The starting design is an antibody Fv set against a mostly helical face of the acyl carrier protein from Eisenbergiella, with the heavy chain making most of the contacts. Every structure and outcome here is a computed view of the interface, not a laboratory measurement.

Target sequence: METVQEKVIHLIQKIGVEEEVKPEASLMDDLGLESLQIYTMLSDLEILFSIRIPEKVLMRVDTVQDMVNEIQKILGVS

Starting design: VH: EVQLQQSGTVLARPGASVKMSCEASGYTKGLLIIHWLKKRPGQGLEWIGTIIPDFDEASYNQRFKGKAKLTAVTSTSTAYMELSSLTNEDSAVYYCTRGSRYGGLALSLAYWGQGTTLTVSS VL: DIQMTQTTSSLSASLGDRVTISCRASQDIEGGLTWYQQKPDGTVKLLIYYASDLASGVPSRFSGSGSGTDYSLTISNLEQEDVANYFCQQNFDFPLTFGGGTKLEIK

Numbering runs sequentially along each chain and follows no antibody scheme. Target I47 sits at the centre, surrounded by heavy-chain I33, T50, I52 and L107 and light-chain F94. On one side, heavy-chain L31, D54, F55 and E57 meet the target helix bearing K7, H10, L11 and K14. On the other, light-chain F92 rests against target R52.

The first step is heavy-chain I52->F/F55->L, in CDR-H2. I52 touches target I47 and L48, while F55 touches target K7, H10, L11 and L48. Scoring places the pair above the start in predicted binding, and it becomes the current lead.

F52 keeps both contacts and reaches target D44, while L55 lies against target H10, L11 and K14. Heavy-chain S59 gains a hydrogen bond to the target I47 backbone, and light-chain F94 picks up target I51. In exchange, heavy-chain D54 loses its salt bridge to target K14, and heavy-chain L31 leaves target D44. The ring may fill space better near the hydrophobic centre, though neither change can take the credit alone.

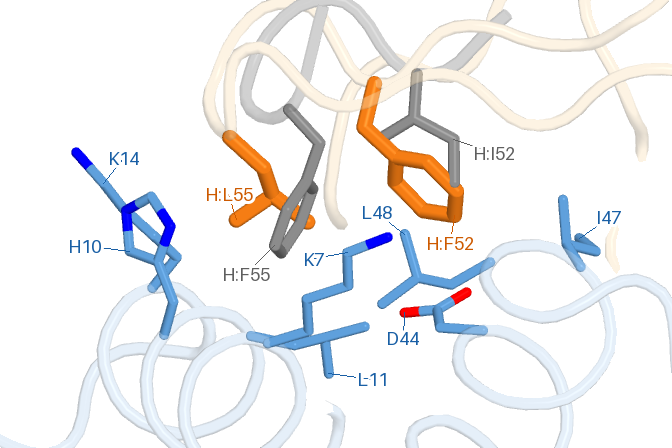
Heavy-chain I52->F/F55->L, with old side chains in gray, new ones in orange, and target K7, H10, L11, K14, D44, I47 and L48 in blue. Here and below, any dashes link polar atoms that lie close in one sampled model; only those that persist from model to model count as bonds in the text.

Next comes heavy-chain E57->K/light-chain F92->R. E57 forms a salt bridge with target K7, touches L48 and lies near the like-charged E2; F92 leans on target R52. I'd call this a loser by a wide margin for predicted binding. The variant cannot be placed reliably, but both changes put positive charge where the target is already positive, so repulsion is plausible.

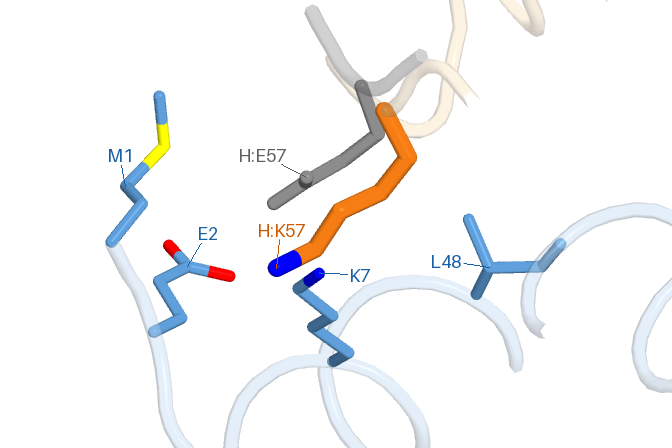
Heavy-chain E57->K, overlaid on the lead's pose, with target M1, E2, K7 and L48.

Heavy-chain T50->N/L107->F alters two residues that touch target I47, one from CDR-H2 and one from CDR-H3. The prediction is strongly unfavorable. With no dependable pose, we can only suspect that a polar amide and a bulky ring fit poorly around that isoleucine.

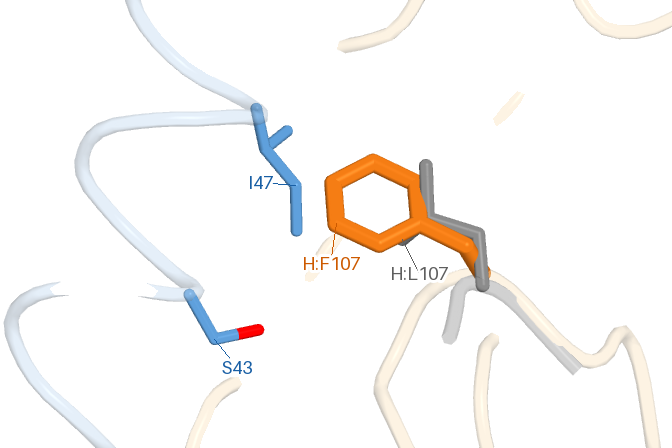
Heavy-chain L107->F, overlaid on the lead's pose, with target S43 and I47.

In heavy-chain L107->G/light-chain F94->W, the leucine beside target I47 changes along with a CDR-L3 ring that spans target E46, I47, S50 and I51. Relative to the current lead, expected binding deteriorates sharply, and no clear arrangement emerges. Glycine could leave a gap, and tryptophan could crowd its neighbors.

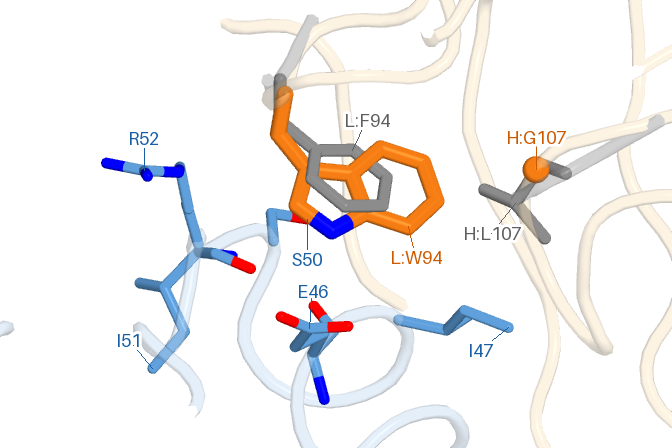
Heavy-chain L107->G/light-chain F94->W, overlaid on the lead's pose, with target E46, I47, S50, I51 and R52.

The following step is heavy-chain L107->K/light-chain G32->E. L107 touches target I47, whereas G32, in CDR-L1, has no consistent partner. Scoring puts predicted binding far above the current lead, so both changes are carried forward alongside heavy-chain F52 and L55.

K107 still lies against target I47 and adds a salt bridge to target E46, while E32 forms one with target R52. Notice that lysine can do two jobs, packing with its hydrocarbon stem and pairing with its charged tip. Matching two target charges while preserving the central contact probably explains the gain, although the share of each change is unknown.

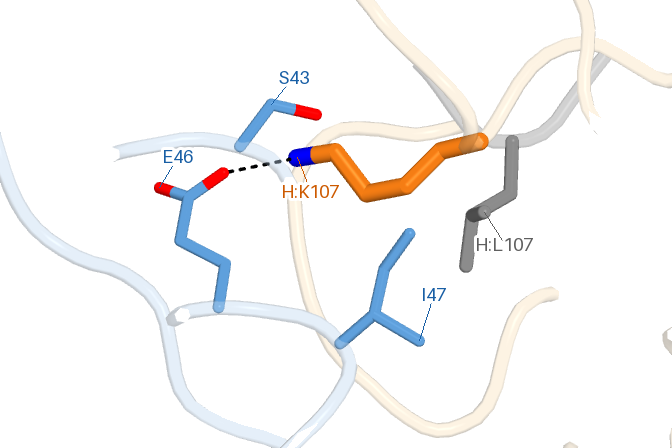
Heavy-chain L107->K with target S43, E46 and I47.

From this new lead comes heavy-chain D54->L/light-chain F92->Y. D54 only grazes target H10 and K14, and F92 rests on target R52. I'd call the pair a substantial loser for modelled binding. Both new residues keep much the same contacts, so these do little to explain the drop. Elsewhere, heavy-chain I33 leaves target I47 and heavy-chain S59 loses a hydrogen bond to target S50, which may reflect a shift in how the Fv sits.

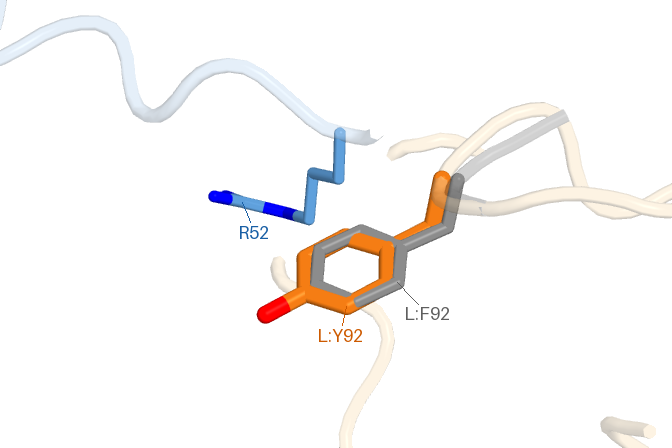
Light-chain F92->Y with target R52.

Heavy-chain Y102->L/G103->Q changes two CDR-H3 residues that make no lasting contact with the target. The computed verdict is unfavorable. Neither replacement engages the target, so contacts offer no explanation; an effect on loop shape is possible, since glycine allows backbone angles that other residues resist.

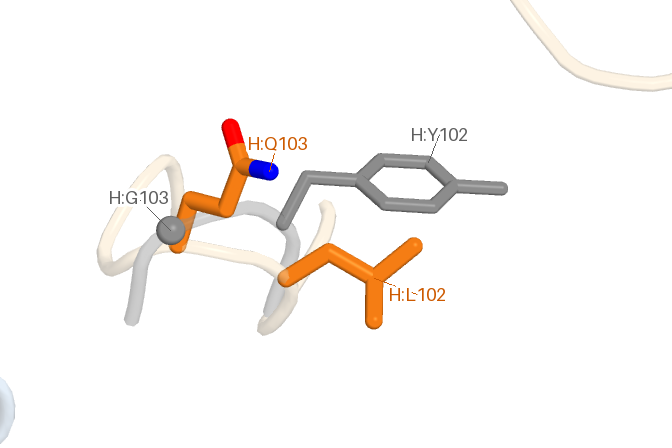
Heavy-chain Y102->L/G103->Q, with no target residue near enough to be drawn.

Heavy-chain L55->T/L105->T replaces one leucine lying against target H10, L11 and K14 and another that just brushes target S43. Against the current lead, predicted binding deteriorates greatly. T105 still brushes S43, but T55 no longer reaches L11, and heavy-chain E57 loses its salt bridge to target K7. Threonine may be too short and polar to cover this helix from position 55.

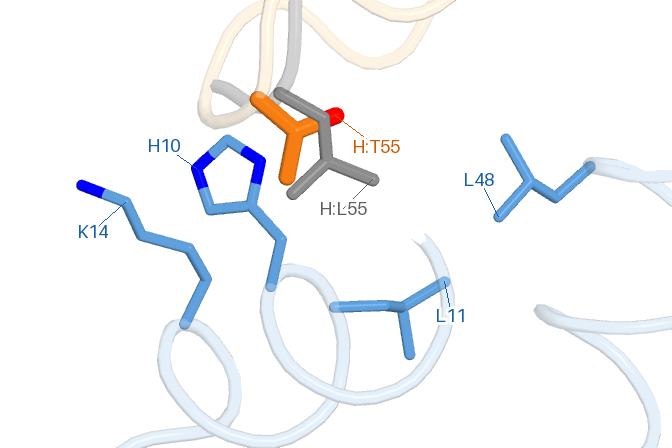
Heavy-chain L55->T with target H10, L11, K14 and L48.

Light-chain F92->I/D93->E changes the ring on target R52 and its neighbor, which skims target I51 and R52. Scoring leaves expected binding far below the current lead. The pose is uncertain, but a branched isoleucine may be a poor substitute for a flat ring against arginine.

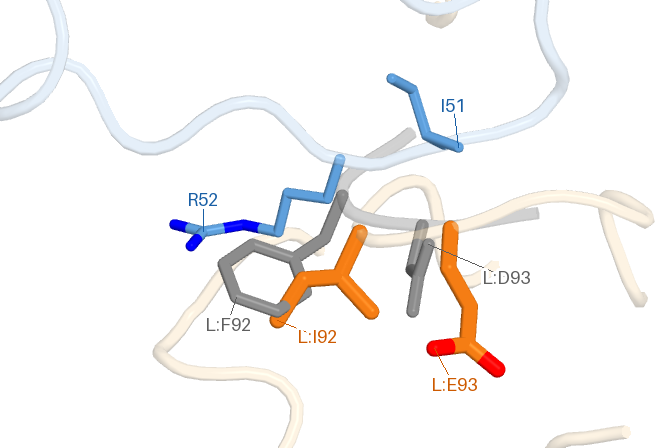
Light-chain F92->I/D93->E with target I51 and R52.

Heavy-chain F52->A/light-chain E32->D shortens two side chains. F52 covers target D44, I47 and L48, and E32 pairs with target R52. I'd call this a major loser for predicted binding. D32 keeps the salt bridge, whereas A52 has no stable contact with the target. The missing ring is therefore the likelier cause, though this step does not isolate it.

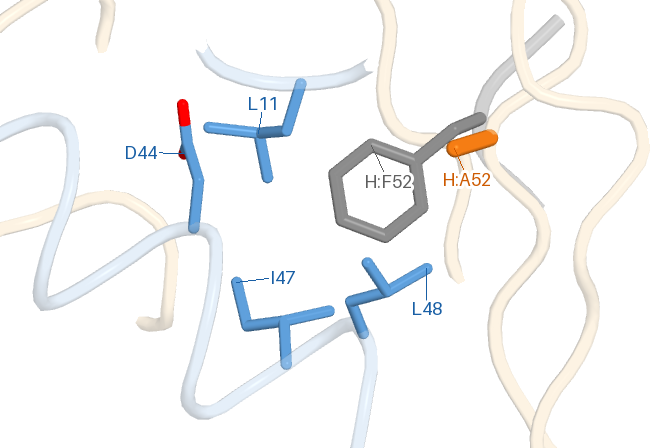
Heavy-chain F52->A with target L11, D44, I47 and L48.

Heavy-chain L55->F/light-chain F92->L exchanges residue types between the site on target H10, L11 and K14 and the site on target R52. The modelled result is strongly unfavorable, with no trustworthy placement. The original F55 may fit badly now that heavy-chain position 52 also carries a ring, or R52 may miss its aromatic partner.

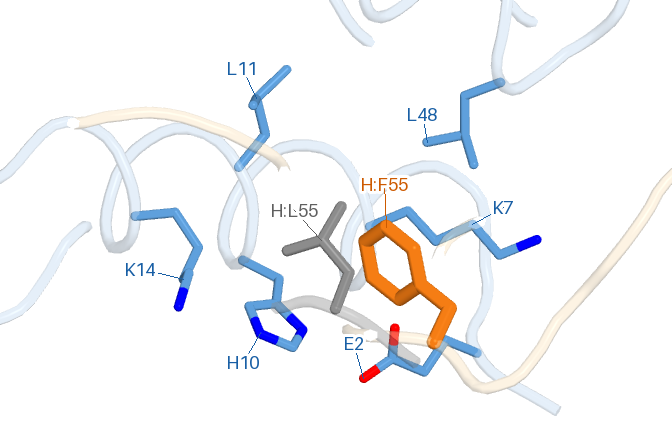
Heavy-chain L55->F with target E2, K7, H10, L11, K14 and L48.

Heavy-chain F52->L/light-chain F94->Y involves both rings that flank target I47. F52 also touches target D44 and L48, and F94 touches target E46, S50 and I51. Compared with the current lead, computed binding falls steeply. L52 retains only I47, Y94 loses E46, and heavy-chain H35 comes away from I47. Looser packing around the centre is a reasonable reading.

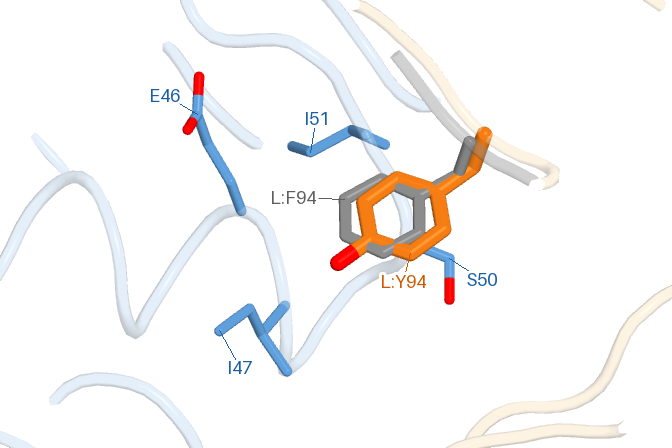
Light-chain F94->Y with target E46, I47, S50 and I51.

Heavy-chain F52->I/light-chain F92->Y restores the starting residue at the site facing target D44, I47 and L48, and adds a hydroxyl to the ring on target R52. Scoring places it below the current lead for predicted binding. Y92 stays on R52 and gains a hydrogen bond to it, but I52 touches only L48, and heavy-chain H35 again loses I47. The extra bond apparently does not make up for the thinner packing.

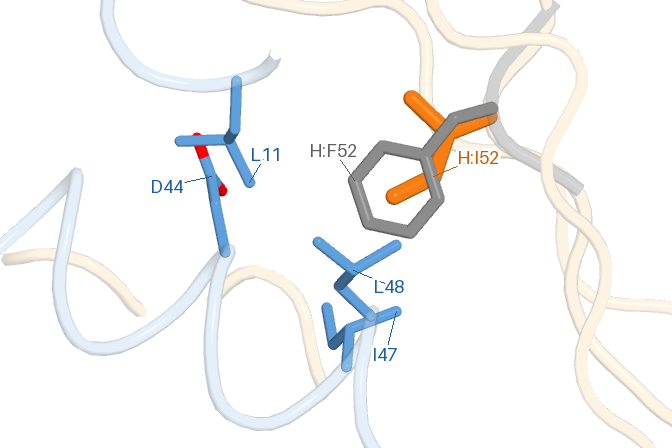
Heavy-chain F52->I with target L11, D44, I47 and L48.

Heavy-chain S59->Y/light-chain F92->W enlarges two residues. S59 hydrogen-bonds to target S50 and the I47 backbone, while F92 lies on target R52. I'd call it a decided loser, far behind in expected binding. No reliable pose is available, but tyrosine is unlikely to reproduce serine's close-range bonds, and either large ring could crowd the interface.

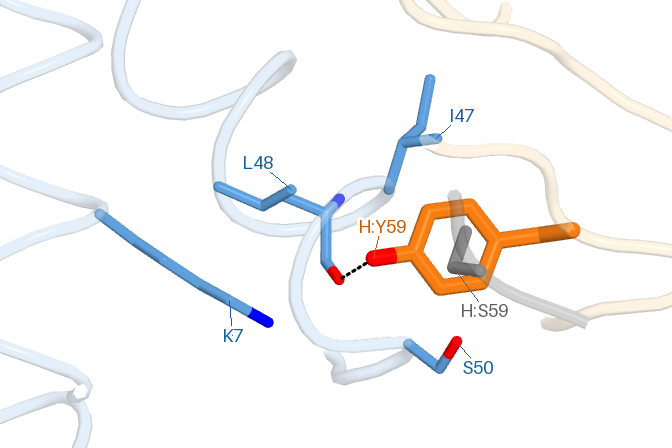
Heavy-chain S59->Y with target K7, I47, L48 and S50.

Heavy-chain L55->H/light-chain F92->D brings polar groups to the leucine's site on target H10, L11 and K14 and the phenylalanine's site on target R52. The prediction is very unfavorable, and the binding geometry is unresolved. Aspartate could in principle pair with arginine, but giving up nonpolar surface on both flanks may cost more than any such pairing returns.

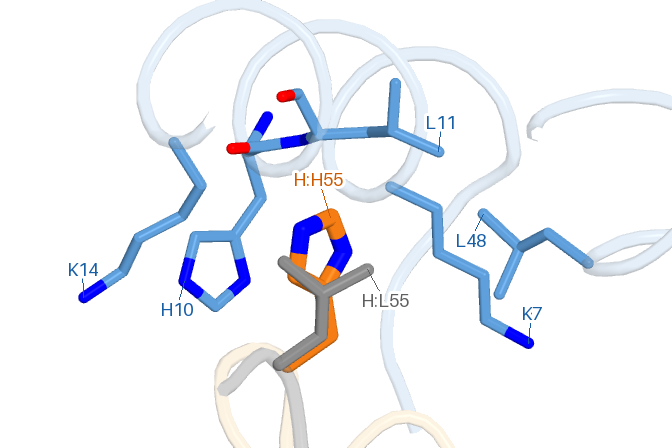
Heavy-chain L55->H, overlaid on the lead's pose, with target K7, H10, L11, K14 and L48.

In heavy-chain L31->R/light-chain F94->H, the CDR-H1 leucine touches target L11 and K14, and the phenylalanine touches target E46, I47, S50 and I51. Relative to the current lead, predicted binding deteriorates. R31 trades its packing for a hydrogen bond to the target L11 backbone and a salt bridge with target D44, while H94 keeps only I47 and S50. Heavy-chain I33 loses target I47, and heavy-chain S59 gains contact with target L48 but drops its bond to S50. Here too, new polar links seem not to repay lost packing.

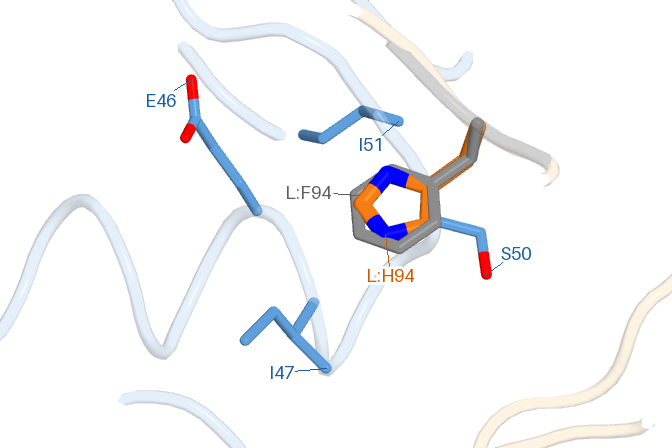
Light-chain F94->H with target E46, I47, S50 and I51.

The best design overall carries heavy-chain I52->F/F55->L/L107->K and light-chain G32->E. Its predicted binding is far better than that of the start, with moderate confidence in the modelled interface.

Final design: VH: EVQLQQSGTVLARPGASVKMSCEASGYTKGLLIIHWLKKRPGQGLEWIGTIFPDLDEASYNQRFKGKAKLTAVTSTSTAYMELSSLTNEDSAVYYCTRGSRYGGLAKSLAYWGQGTTLTVSS VL: DIQMTQTTSSLSASLGDRVTISCRASQDIEGELTWYQQKPDGTVKLLIYYASDLASGVPSRFSGSGSGTDYSLTISNLEQEDVANYFCQQNFDFPLTFGGGTKLEIK

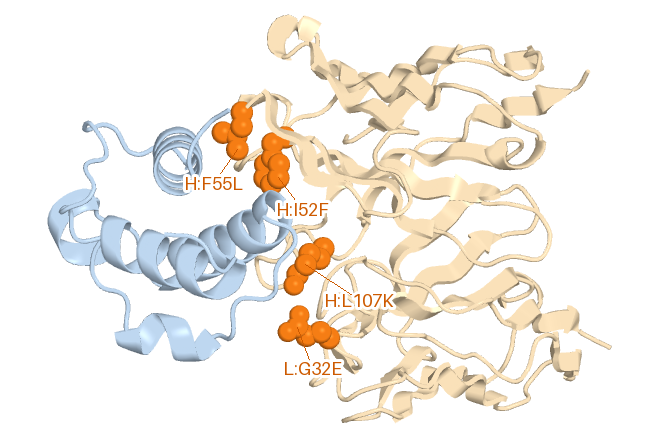
The whole final complex, with the target in pale blue, the binder in pale orange and side chains that differ from the start as orange spheres.

What the predictions favor against this target is a closely packed hydrophobic centre bordered by matching charges. Target I47 is best enclosed by phenylalanines at heavy-chain 52 and light-chain 94, supported by heavy-chain I33, H35 and T50, with a small hydrogen-bonding serine at heavy-chain 59. Leucines at heavy-chain 31 and 55 suit the helix around target L11. At the border, heavy-chain K107 pairs with target E46 while still touching I47, heavy-chain R101 pairs with target D44, and heavy-chain E57 with target K7. Target R52 is best met by light-chain E30 and E32 together with the ring of light-chain F92.

Because the changes come in pairs, preferences at single positions remain inferences. With that caution, the predictions argue against shrinking the ring at heavy-chain 52, replacing light-chain F92 or F94, putting positive charge beside target K7 or R52, and giving up existing packing to gain a polar contact.